# Reshaping a minibinder for a ubiquitin Mut7-C domain-containing protein

One aspartate on a strand of the target meets the binder in three ways: through backbone hydrogen bonds, side-chain packing and a salt bridge. The target is a ubiquitin Mut7-C domain-containing protein from Sporomusaceae, possibly just one domain of it, and its partner is an 83-residue minibinder. Every structure and outcome here comes from computation, with nothing measured in an experiment.

Target sequence: MVIEVRLFAELKKYAPSSTSGVLAVDVSESILVKELLEELEILESEVGSIKVNGHACDVRYALDDGDRIDLLPTKNN

Starting binder: GIEEIEKEFKELVKELKKLSKTNEGENEPDTIFEIIRTMITMFKKILKSKGYEDEEILKILIKLAKELAKEFKEFAVIFIKKQ

The predicted pose of the binder on its target:
Amino acid sequence: MVIEVRLFAELKKYAPSSTSGVLAVDVSESILVKELLEELEILESEVGSIKVNGHACDVRYALDDGDRIDLLPTKNN
Amino acid sequence: GIEEIEKEFKELVKELKKLSKTNEGENEPDTIFEIIRTMITMFKKILKSKGYEDEEILKILIKLAKELAKEFKEFAVIFIKKQ
């Protein structure tokens, strides 16, 4: 399954080879957002909000093929 | 062999990138992602049909990720084996 991961603001540092901060991630089976962050080595503490296909979700959300996940950093610190 | 599959993959990536441009020369991000997803999905099916095991397919796709990065610099392509 292939998902689209969009990294915003300072989170783009986790995709240095991408000019727009976007990853196309292929994974063999369903993956939780929490597991995705671990595999991408993204610190959960740096993520302020998570949206999947435009809807707010938490790290327990199970991602499906073709899903678009938006990761926004923690604000106001 | 594998070299021929990799060559065909590279050529198809370049062709689809050219076709993804609008008449104004812009590449739509949603279109680029769908191209990447379709190519990965299609080549995994092709490799499975030729008798490759999942681990062999993953190794081949990792090599192809380098070519995708050259053609679609807006995206980085990541392959995760969860198991």
């Amino acid at each position: 399954m292939v998902i689209e991961v969009r990294l915003f603001a300072e989170l783009k540092k986790y995709a240095p080879s991408s000019t727009s901060g976007v990853l196309a991630v292929d994974v063999s089976e369903s993956i939780l957002v929490k597991e995705l962050l671990e595999e991408l080595e993204i610190l959960e503490s740096e993520v302020g909000s998570i949206k999947v296909n435009g809807h707010a979700c938490d790290v327990r959300y199970a991602l499906d093929d073709g899903d678009r996940i938006d990761l926004l950093p923690t604000k106001n610190n | 062999g594998i070299e021929e599959i990799e060559k065909e993959f590279k050529e198809l990536v370049k062709e689809l990138k050219k076709l993804s441009k609008t008449n104004e020369g812009e590449n739509e991000p949603d279109t680029i992602f769908e191209i990447i997803r379709t190519m990965i999905t299609m080549f995994k099916k092709i490799l499975k049909s030729k008798g490759y095991e999942d681990e062999e397919i993953l190794k081949i796709l990792i090599k192809l990720a380098k070519e995708l990065a050259k053609e679609f610099k807006e995206f980085a392509v990541i392959f995760i084996k969860k198991q």

That aspartate is Asp26. The binder's strand, residues 76 to 80, pairs with the target backbone at Val22, Ala24 and Asp26. The binder loop before this strand meets target residues Ser18 to Ser20, and the tail after it reaches target Glu35. The binder's second helix lies across target Val2, Glu4 and their neighbours.

Each mutant is built from the working design, the best so far, and compared with it. Substitutions always refer to the binder.

## Around the paired strands

K44R+K73I changes the second helix and the loop. Binder Lys44 rests against target Asp26 in a salt bridge, while binder Lys73 hydrogen-bonds to target Thr19 through its backbone. The computed verdict on this mutant is strongly detrimental. No reliable bound arrangement emerges, so contacts cannot explain the loss, and neither substitution can be blamed alone.

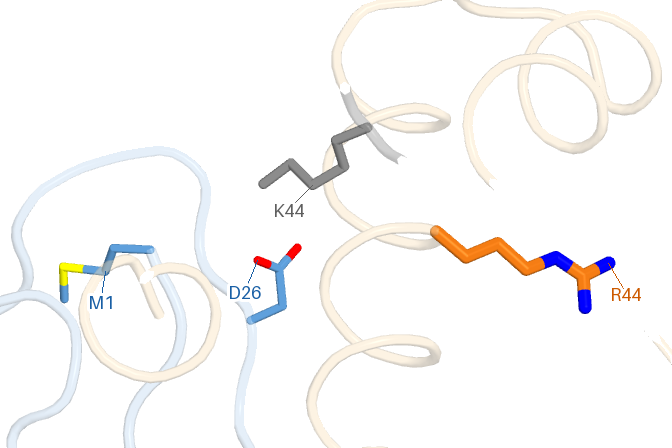
K44R laid onto the starting design's pose near target Met1 and Asp26, with the old side chain gray, the new one orange and target residues blue. Throughout, dashed lines are the polar contacts of just the one model drawn; the text counts only contacts that most of the models share.

K73S+F79R replaces the same loop lysine along with binder Phe79, which lies against target Asp26. Benchmarked against the working design, the mutant ranks lower for predicted binding. Arg79 gains a salt bridge to Asp26, but Ser73 loses the hydrogen bonds to target Thr19. Binder Phe75 and Ile78 also lose their packing on target Glu4 and Val25, respectively. One new charge pair apparently cannot repay these scattered losses.

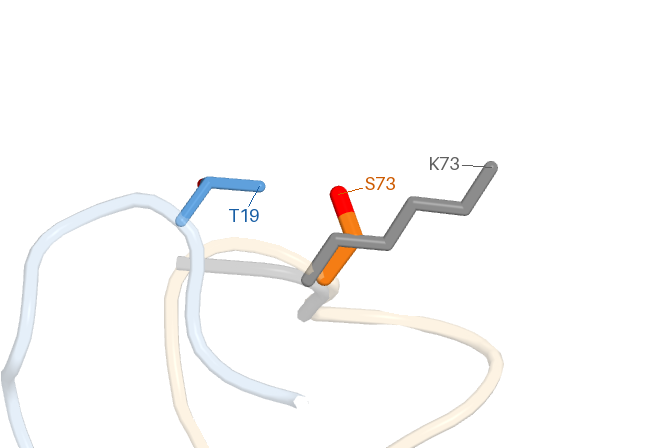
K73S beside target Thr19.

Q83K alters the binder's terminal glutamine, which has no lasting contact with the target. The substitution is predicted to make binding neither tighter nor looser. The lysine finds no steady partner either, which probably explains the indifference, and the starting sequence remains the working design.

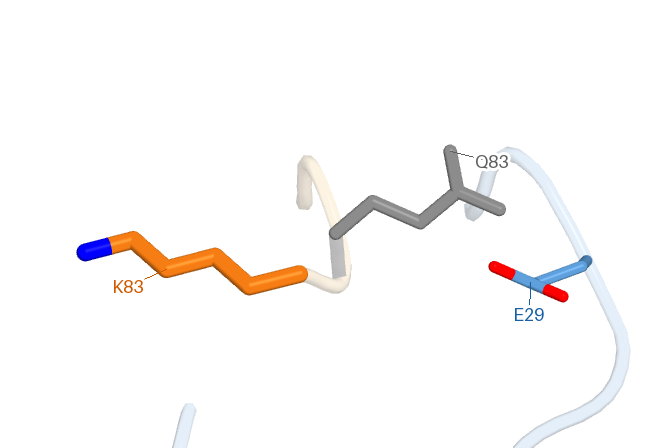
Q83K near target Glu29.

K82R replaces a tail lysine that hydrogen-bonds to the backbone of target Ser30 and forms a salt bridge with target Glu35. Modelled affinity turns out essentially unchanged. Arginine keeps the salt bridge and trades the hydrogen bond for packing against target Val27, Glu29 and Ile31. The exchange seems to be even, and it is not kept.

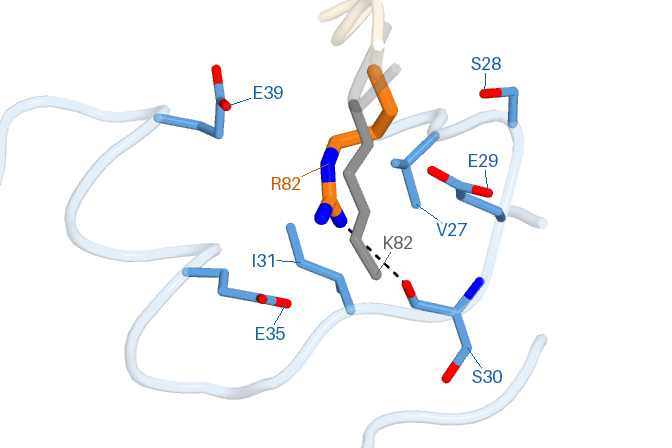
K82R among target Val27, Glu29, Ser30, Ile31 and Glu35.

A76Q+K82H changes that lysine together with binder Ala76, which holds target Val22 and Ala24 through backbone hydrogen bonds alone. Carrying both, the binder is expected to bind more strongly than the working design.

Gln76 preserves the strand pairing, packs against target Ala15 and Leu23, and hydrogen-bonds to both the backbone and side chain of target Ser17. His82 lies against target Ile31 and Glu35, hydrogen-bonds to the latter, and reaches target Ser28 with its backbone. Binder Glu74 loses a backbone bond to target Ser20. Glutamine plausibly helps by carrying an amide to a polar loop beyond alanine's reach, although the credit cannot be divided between the substitutions. Both enter the working design.

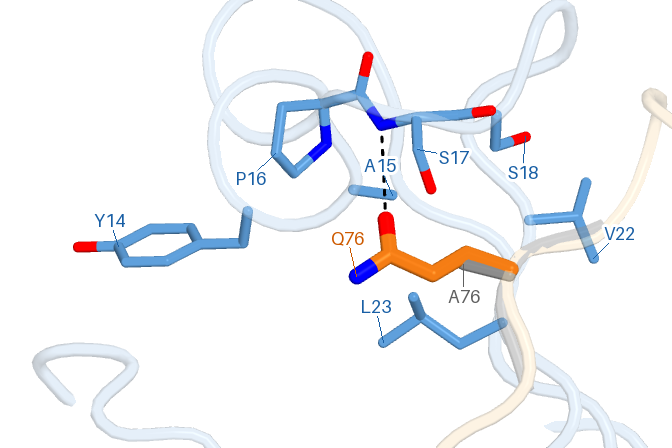
A76Q with target Ala15, Ser17, Val22 and Leu23.

I78W enlarges a strand residue that now nestles against target Leu23 and Leu40 while pairing with the backbone of target Ala24 and Asp26. The prediction judges it detrimental. Tryptophan keeps the pairing and touches target Val25 and Leu40, but binder His82 loses its hold on target Ile31 and Glu35. The bulky ring may be accommodated at the tail's expense, and Ile78 stays.

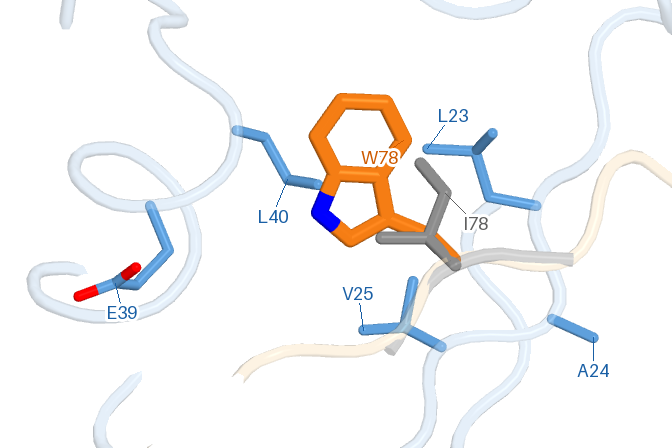
I78W with target Leu23, Ala24, Val25, Glu39 and Leu40.

## The serine-rich loop and the ends of the binder strand

E74L+V77M+F79Q alters three binder residues. Glu74 makes a backbone hydrogen bond to target Ser18, Val77 grazes target Ala24, and Phe79 leans on target Asp26. Set against the working design, this mutant ranks far lower for predicted binding. It cannot be placed on the target with confidence, leaving the cause open. Valine and phenylalanine both suit strands, so a less stable binder strand is one possibility.

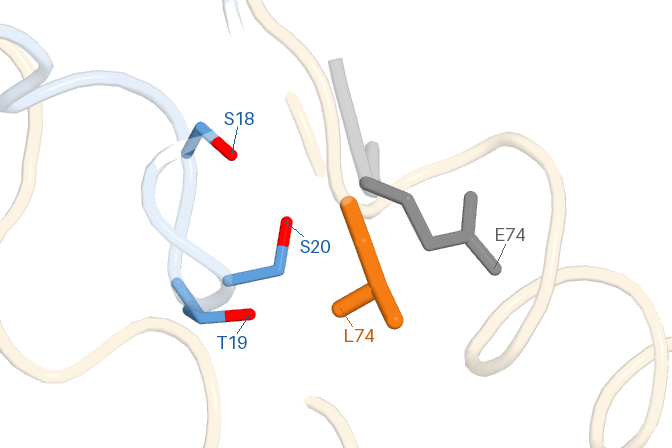
E74L near target Ser18, Thr19 and Ser20.

K73P replaces the lysine whose backbone hydrogen-bonds to target Thr19. According to the prediction, it makes a tighter binder than the working design. Proline keeps the same bonds, so the contacts do not explain the gain. Its ring restricts backbone rotation and may hold the loop in a shape suited to binding, which the isoleucine and serine tried earlier could not do in the same way. Pro73 is carried forward with Gln76 and His82.

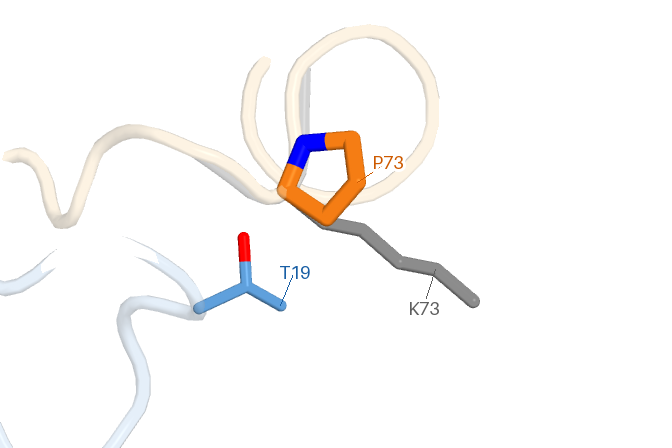
K73P beside target Thr19.

T41I+E74I puts isoleucine at binder Thr41, which only brushes target Val2, and at binder Glu74, with its backbone bond to target Ser18. Computed affinity turns out lower. Ile41 makes only glancing contact with target Val2 and Asp65. Ile74 keeps the backbone bond and packs against target Ser20, while binder Phe75 gains contact with target Ala24. Hydrophobic groups may be poorly suited to these largely polar surroundings, but the contacts show no clear cause.

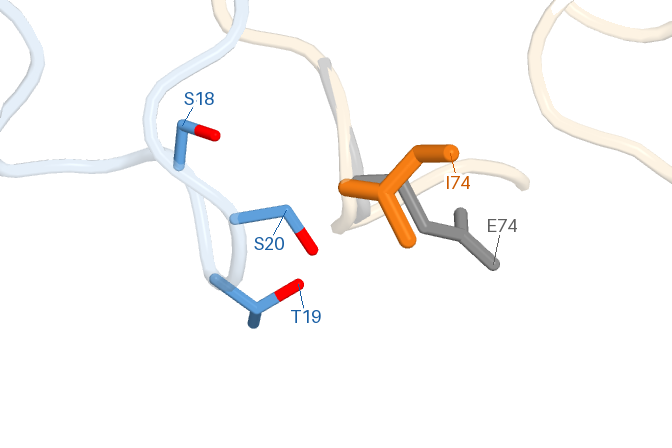
E74I with target Ser18, Thr19 and Ser20.

Q76F exchanges the glutamine that touches target Ala15 and Leu23 and hydrogen-bonds to target Ser17. Carrying it, the binder is expected to be far weaker than the working design. Phenylalanine maintains the strand pairing and lies against target Ser17, Ser18 and Leu23, and binder Glu74 regains its bond to target Ser20. However, the Ser17 hydrogen bonds and the Ala15 contact disappear. This single substitution suggests that the target loop needs a polar partner, and that filling the space is not enough.

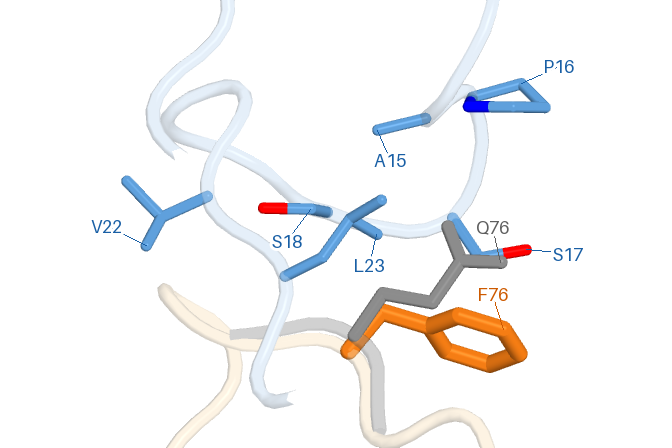
Q76F with target Ala15, Ser17, Ser18 and Leu23.

P73Y+F75I+H82Y changes both sides of the binder strand. Pro73 bonds to target Thr19, Phe75 covers target Glu4 and Val22, and His82 engages target Ser28, Ile31 and Glu35. The modelled verdict is detrimental. Tyr73 retains only the backbone-to-backbone bond with Thr19. Ile75 leaves Glu4 and sits on target Val22, Leu23 and Ala24. Tyr82 keeps Ile31 and Glu35 and adds target Glu29, but loses the Ser28 bond. Any of these losses, or a more flexible loop, could contribute.

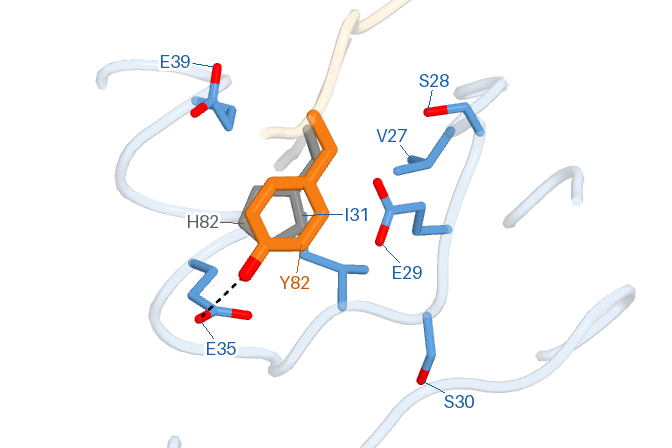
H82Y among target Ser28, Glu29, Ile31 and Glu35.

K81E reverses the charge of a binder residue that only skims target Ser28 and Glu39. Compared with the working design, it ranks about equally for predicted binding. Glutamate remains just as peripheral, although binder Phe75 picks up target Ala24. Charge seems to matter little here, and Lys81 is retained.

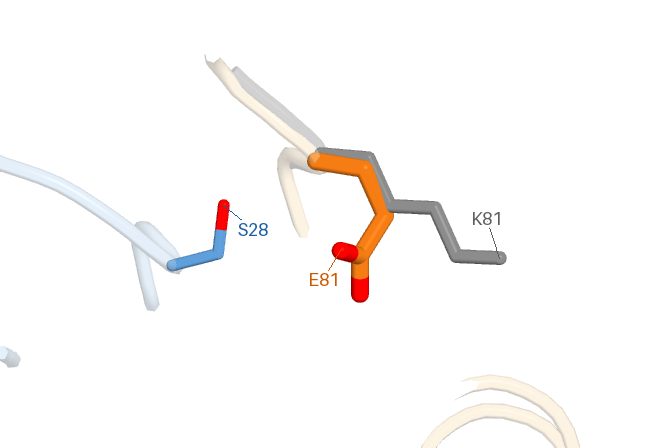
K81E near target Ser28.

## The helix face and its neighbours

R37Q+E74D replaces binder Arg37, which packs against target Val2 and Gly66 and forms a salt bridge with target Asp65, and shortens binder Glu74 beside target Ser18. Predicted affinity comes out about the same. Gln37 still touches Val2 and now hydrogen-bonds to Asp65. Asp74 keeps the Ser18 bond and adds hydrogen bonds to target Thr19 and Ser20. Gains in the loop may offset the lost salt bridge, or both changes may be minor. Neither is kept.

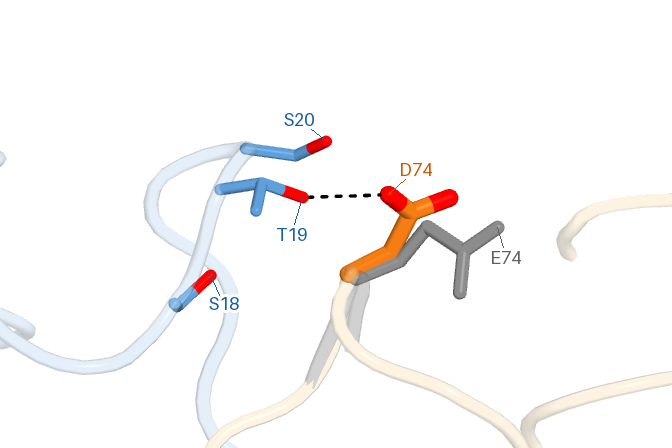
E74D with target Ser18, Thr19 and Ser20.

R37A+F79L+K81R changes the same arginine, along with binder Phe79 on target Asp26 and the peripheral binder Lys81. With these substitutions, the binder is expected to be weaker than the working design. Ala37 touches only target Val2, Leu79 still rests on Asp26, and Arg81 has no stable partner. Unlike glutamine, alanine offers target Asp65 no polar group, a plausible cost that this combined mutant cannot isolate.

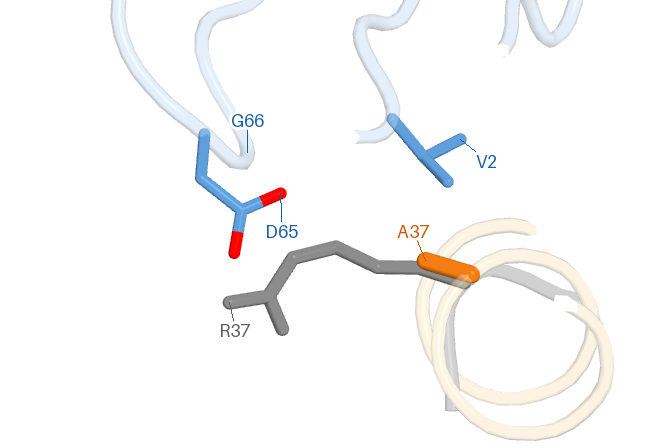
R37A with target Val2, Asp65 and Gly66.

I36M+F75Y+Q76V alters binder Ile36, now barely in reach of target Ala24, binder Phe75 over target Glu4 and Val22, and binder Gln76 at target Ser17. The computed verdict is severely detrimental. Met36 remains marginal, Tyr75 keeps its packing and adds a hydrogen bond to Glu4, and binder Glu74 recovers its bond to target Ser20. Val76 preserves the strand pairing but, like phenylalanine, loses the Ser17 hydrogen bonds and the contact with target Ala15. That parallel makes position 76 the leading suspect.

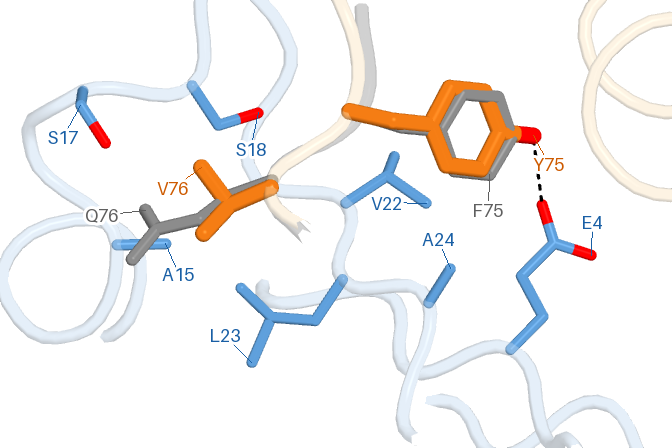
Q76V and F75Y with target Glu4, Ala15, Ser17, Val22 and Leu23.

F33L+Q83M replaces binder Phe33, which spreads across target Val2, Ile3, Glu4, Ala24 and Gly66, and binder Gln83, which now grazes target Glu29. Benchmarked against the working design, the mutant ranks far lower for modelled binding. Leu33 reaches only Glu4, and Met83 stays at the fringe. Binder Phe75 also loses Glu4, though binder Glu74 gains the bond to target Ser20. Leucine probably cannot cover the patch as a broad, flat ring does.

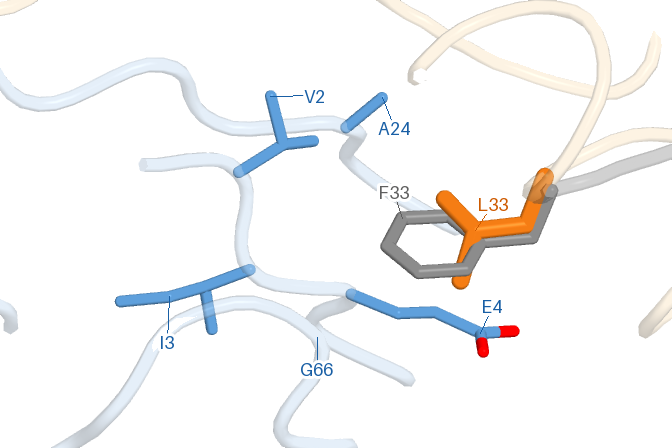
F33L with target Val2, Ile3, Glu4, Ala24 and Gly66.

K21E+P29Q+K44R spans both binder helices. Lys21 and Pro29 make no persistent target contact, while Lys44 forms the salt bridge with target Asp26. Together, the substitutions are predicted to make a tighter binder, and all three join the working design.

Glu21 still has no steady target partner, Gln29 lightly touches target Ser20 and Val22, and Arg44 keeps the salt bridge, so the contacts explain little. Removing proline might steady the second helix, or arginine might meet the aspartate more favourably. K44R also appeared in the poorly ranked pairing with K73I, a reminder that a combined result is no verdict on each member.

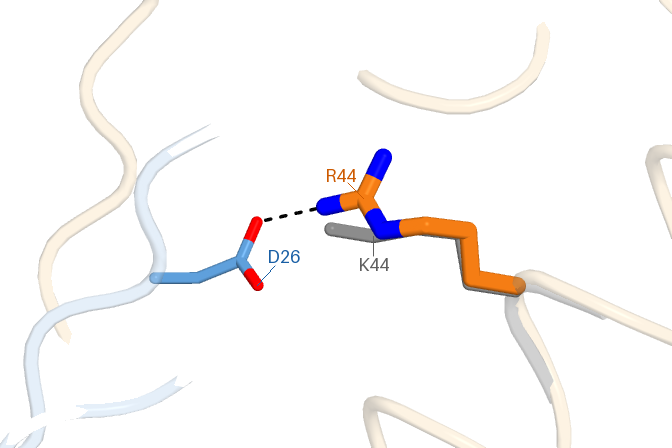
K44R beside target Asp26.

F33Y adds a hydroxyl to the binder ring that covers target Val2, Ile3, Glu4, Ala24 and Gly66. Predicted affinity turns out far lower. Tyrosine hydrogen-bonds to the Val2 backbone but packs against only Ile3 and Glu4. Accommodating the hydroxyl seems to shift the ring off its seat. As with leucine, reduced coverage accompanies a large loss, and Phe33 stays.

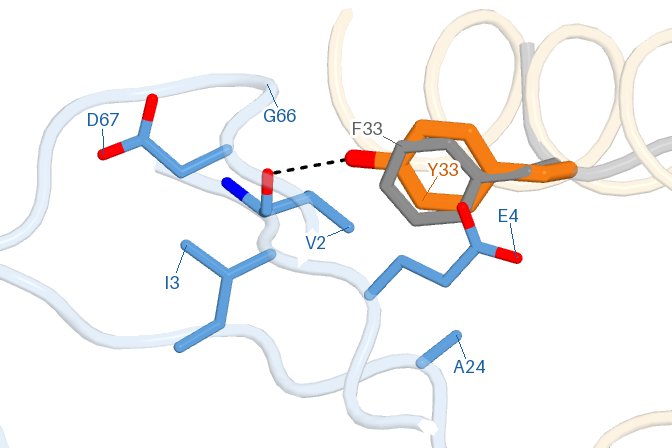
F33Y with target Val2, Ile3, Glu4, Ala24 and Gly66.

## What the target wants from a binder

The best design overall carries K21E+P29Q+K44R+K73P+A76Q+K82H. It ranks far above the start for predicted binding, and its interface is modelled with confidence.

Final binder: GIEEIEKEFKELVKELKKLSETNEGENEQDTIFEIIRTMITMFRKILKSKGYEDEEILKILIKLAKELAKEFPEFQVIFIKHQ

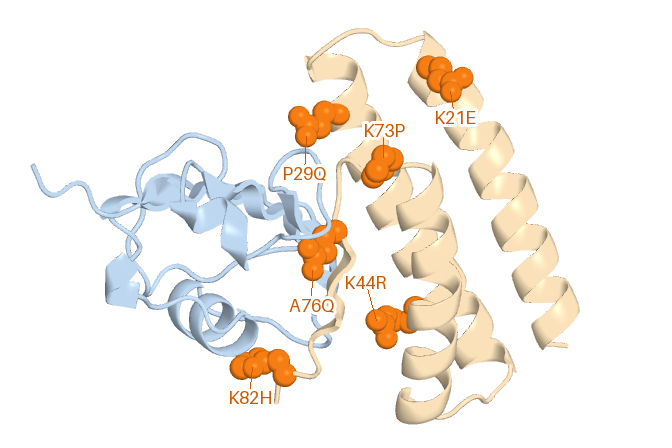
The whole final complex, with the target pale blue, the binder pale orange and side chains that differ from the start as orange spheres.

The predictions favour a binder strand that pairs with target Val22, Ala24 and Asp26 through positions 76, 78 and 80. Isoleucines at 78 and 80 supply hydrophobic packing around target Val25. The clearest side-chain preferences are glutamine at 76, whose amide bonds to target Ser17, and phenylalanine at 33, covering the patch around target Val2 and Ala24.

Around this core, the favoured design has proline at 73 beside target Thr19 and histidine at 82 against target Ile31 and Glu35. Binder Asp30, Arg37 and Arg44 complement the charges of target Arg68, Asp65 and Asp26, respectively. Binder positions 81 and 83 appear to contribute little.

The predictions argue against hydrophobic residues at 76, a smaller or hydroxyl-bearing side chain at 33, and tryptophan at 78. Less directly, since the evidence comes from combined mutants, they discourage hydrophobic residues at 74 and alanine at 37. Across this site, they seldom reward a new contact that displaces established packing or hydrogen bonds.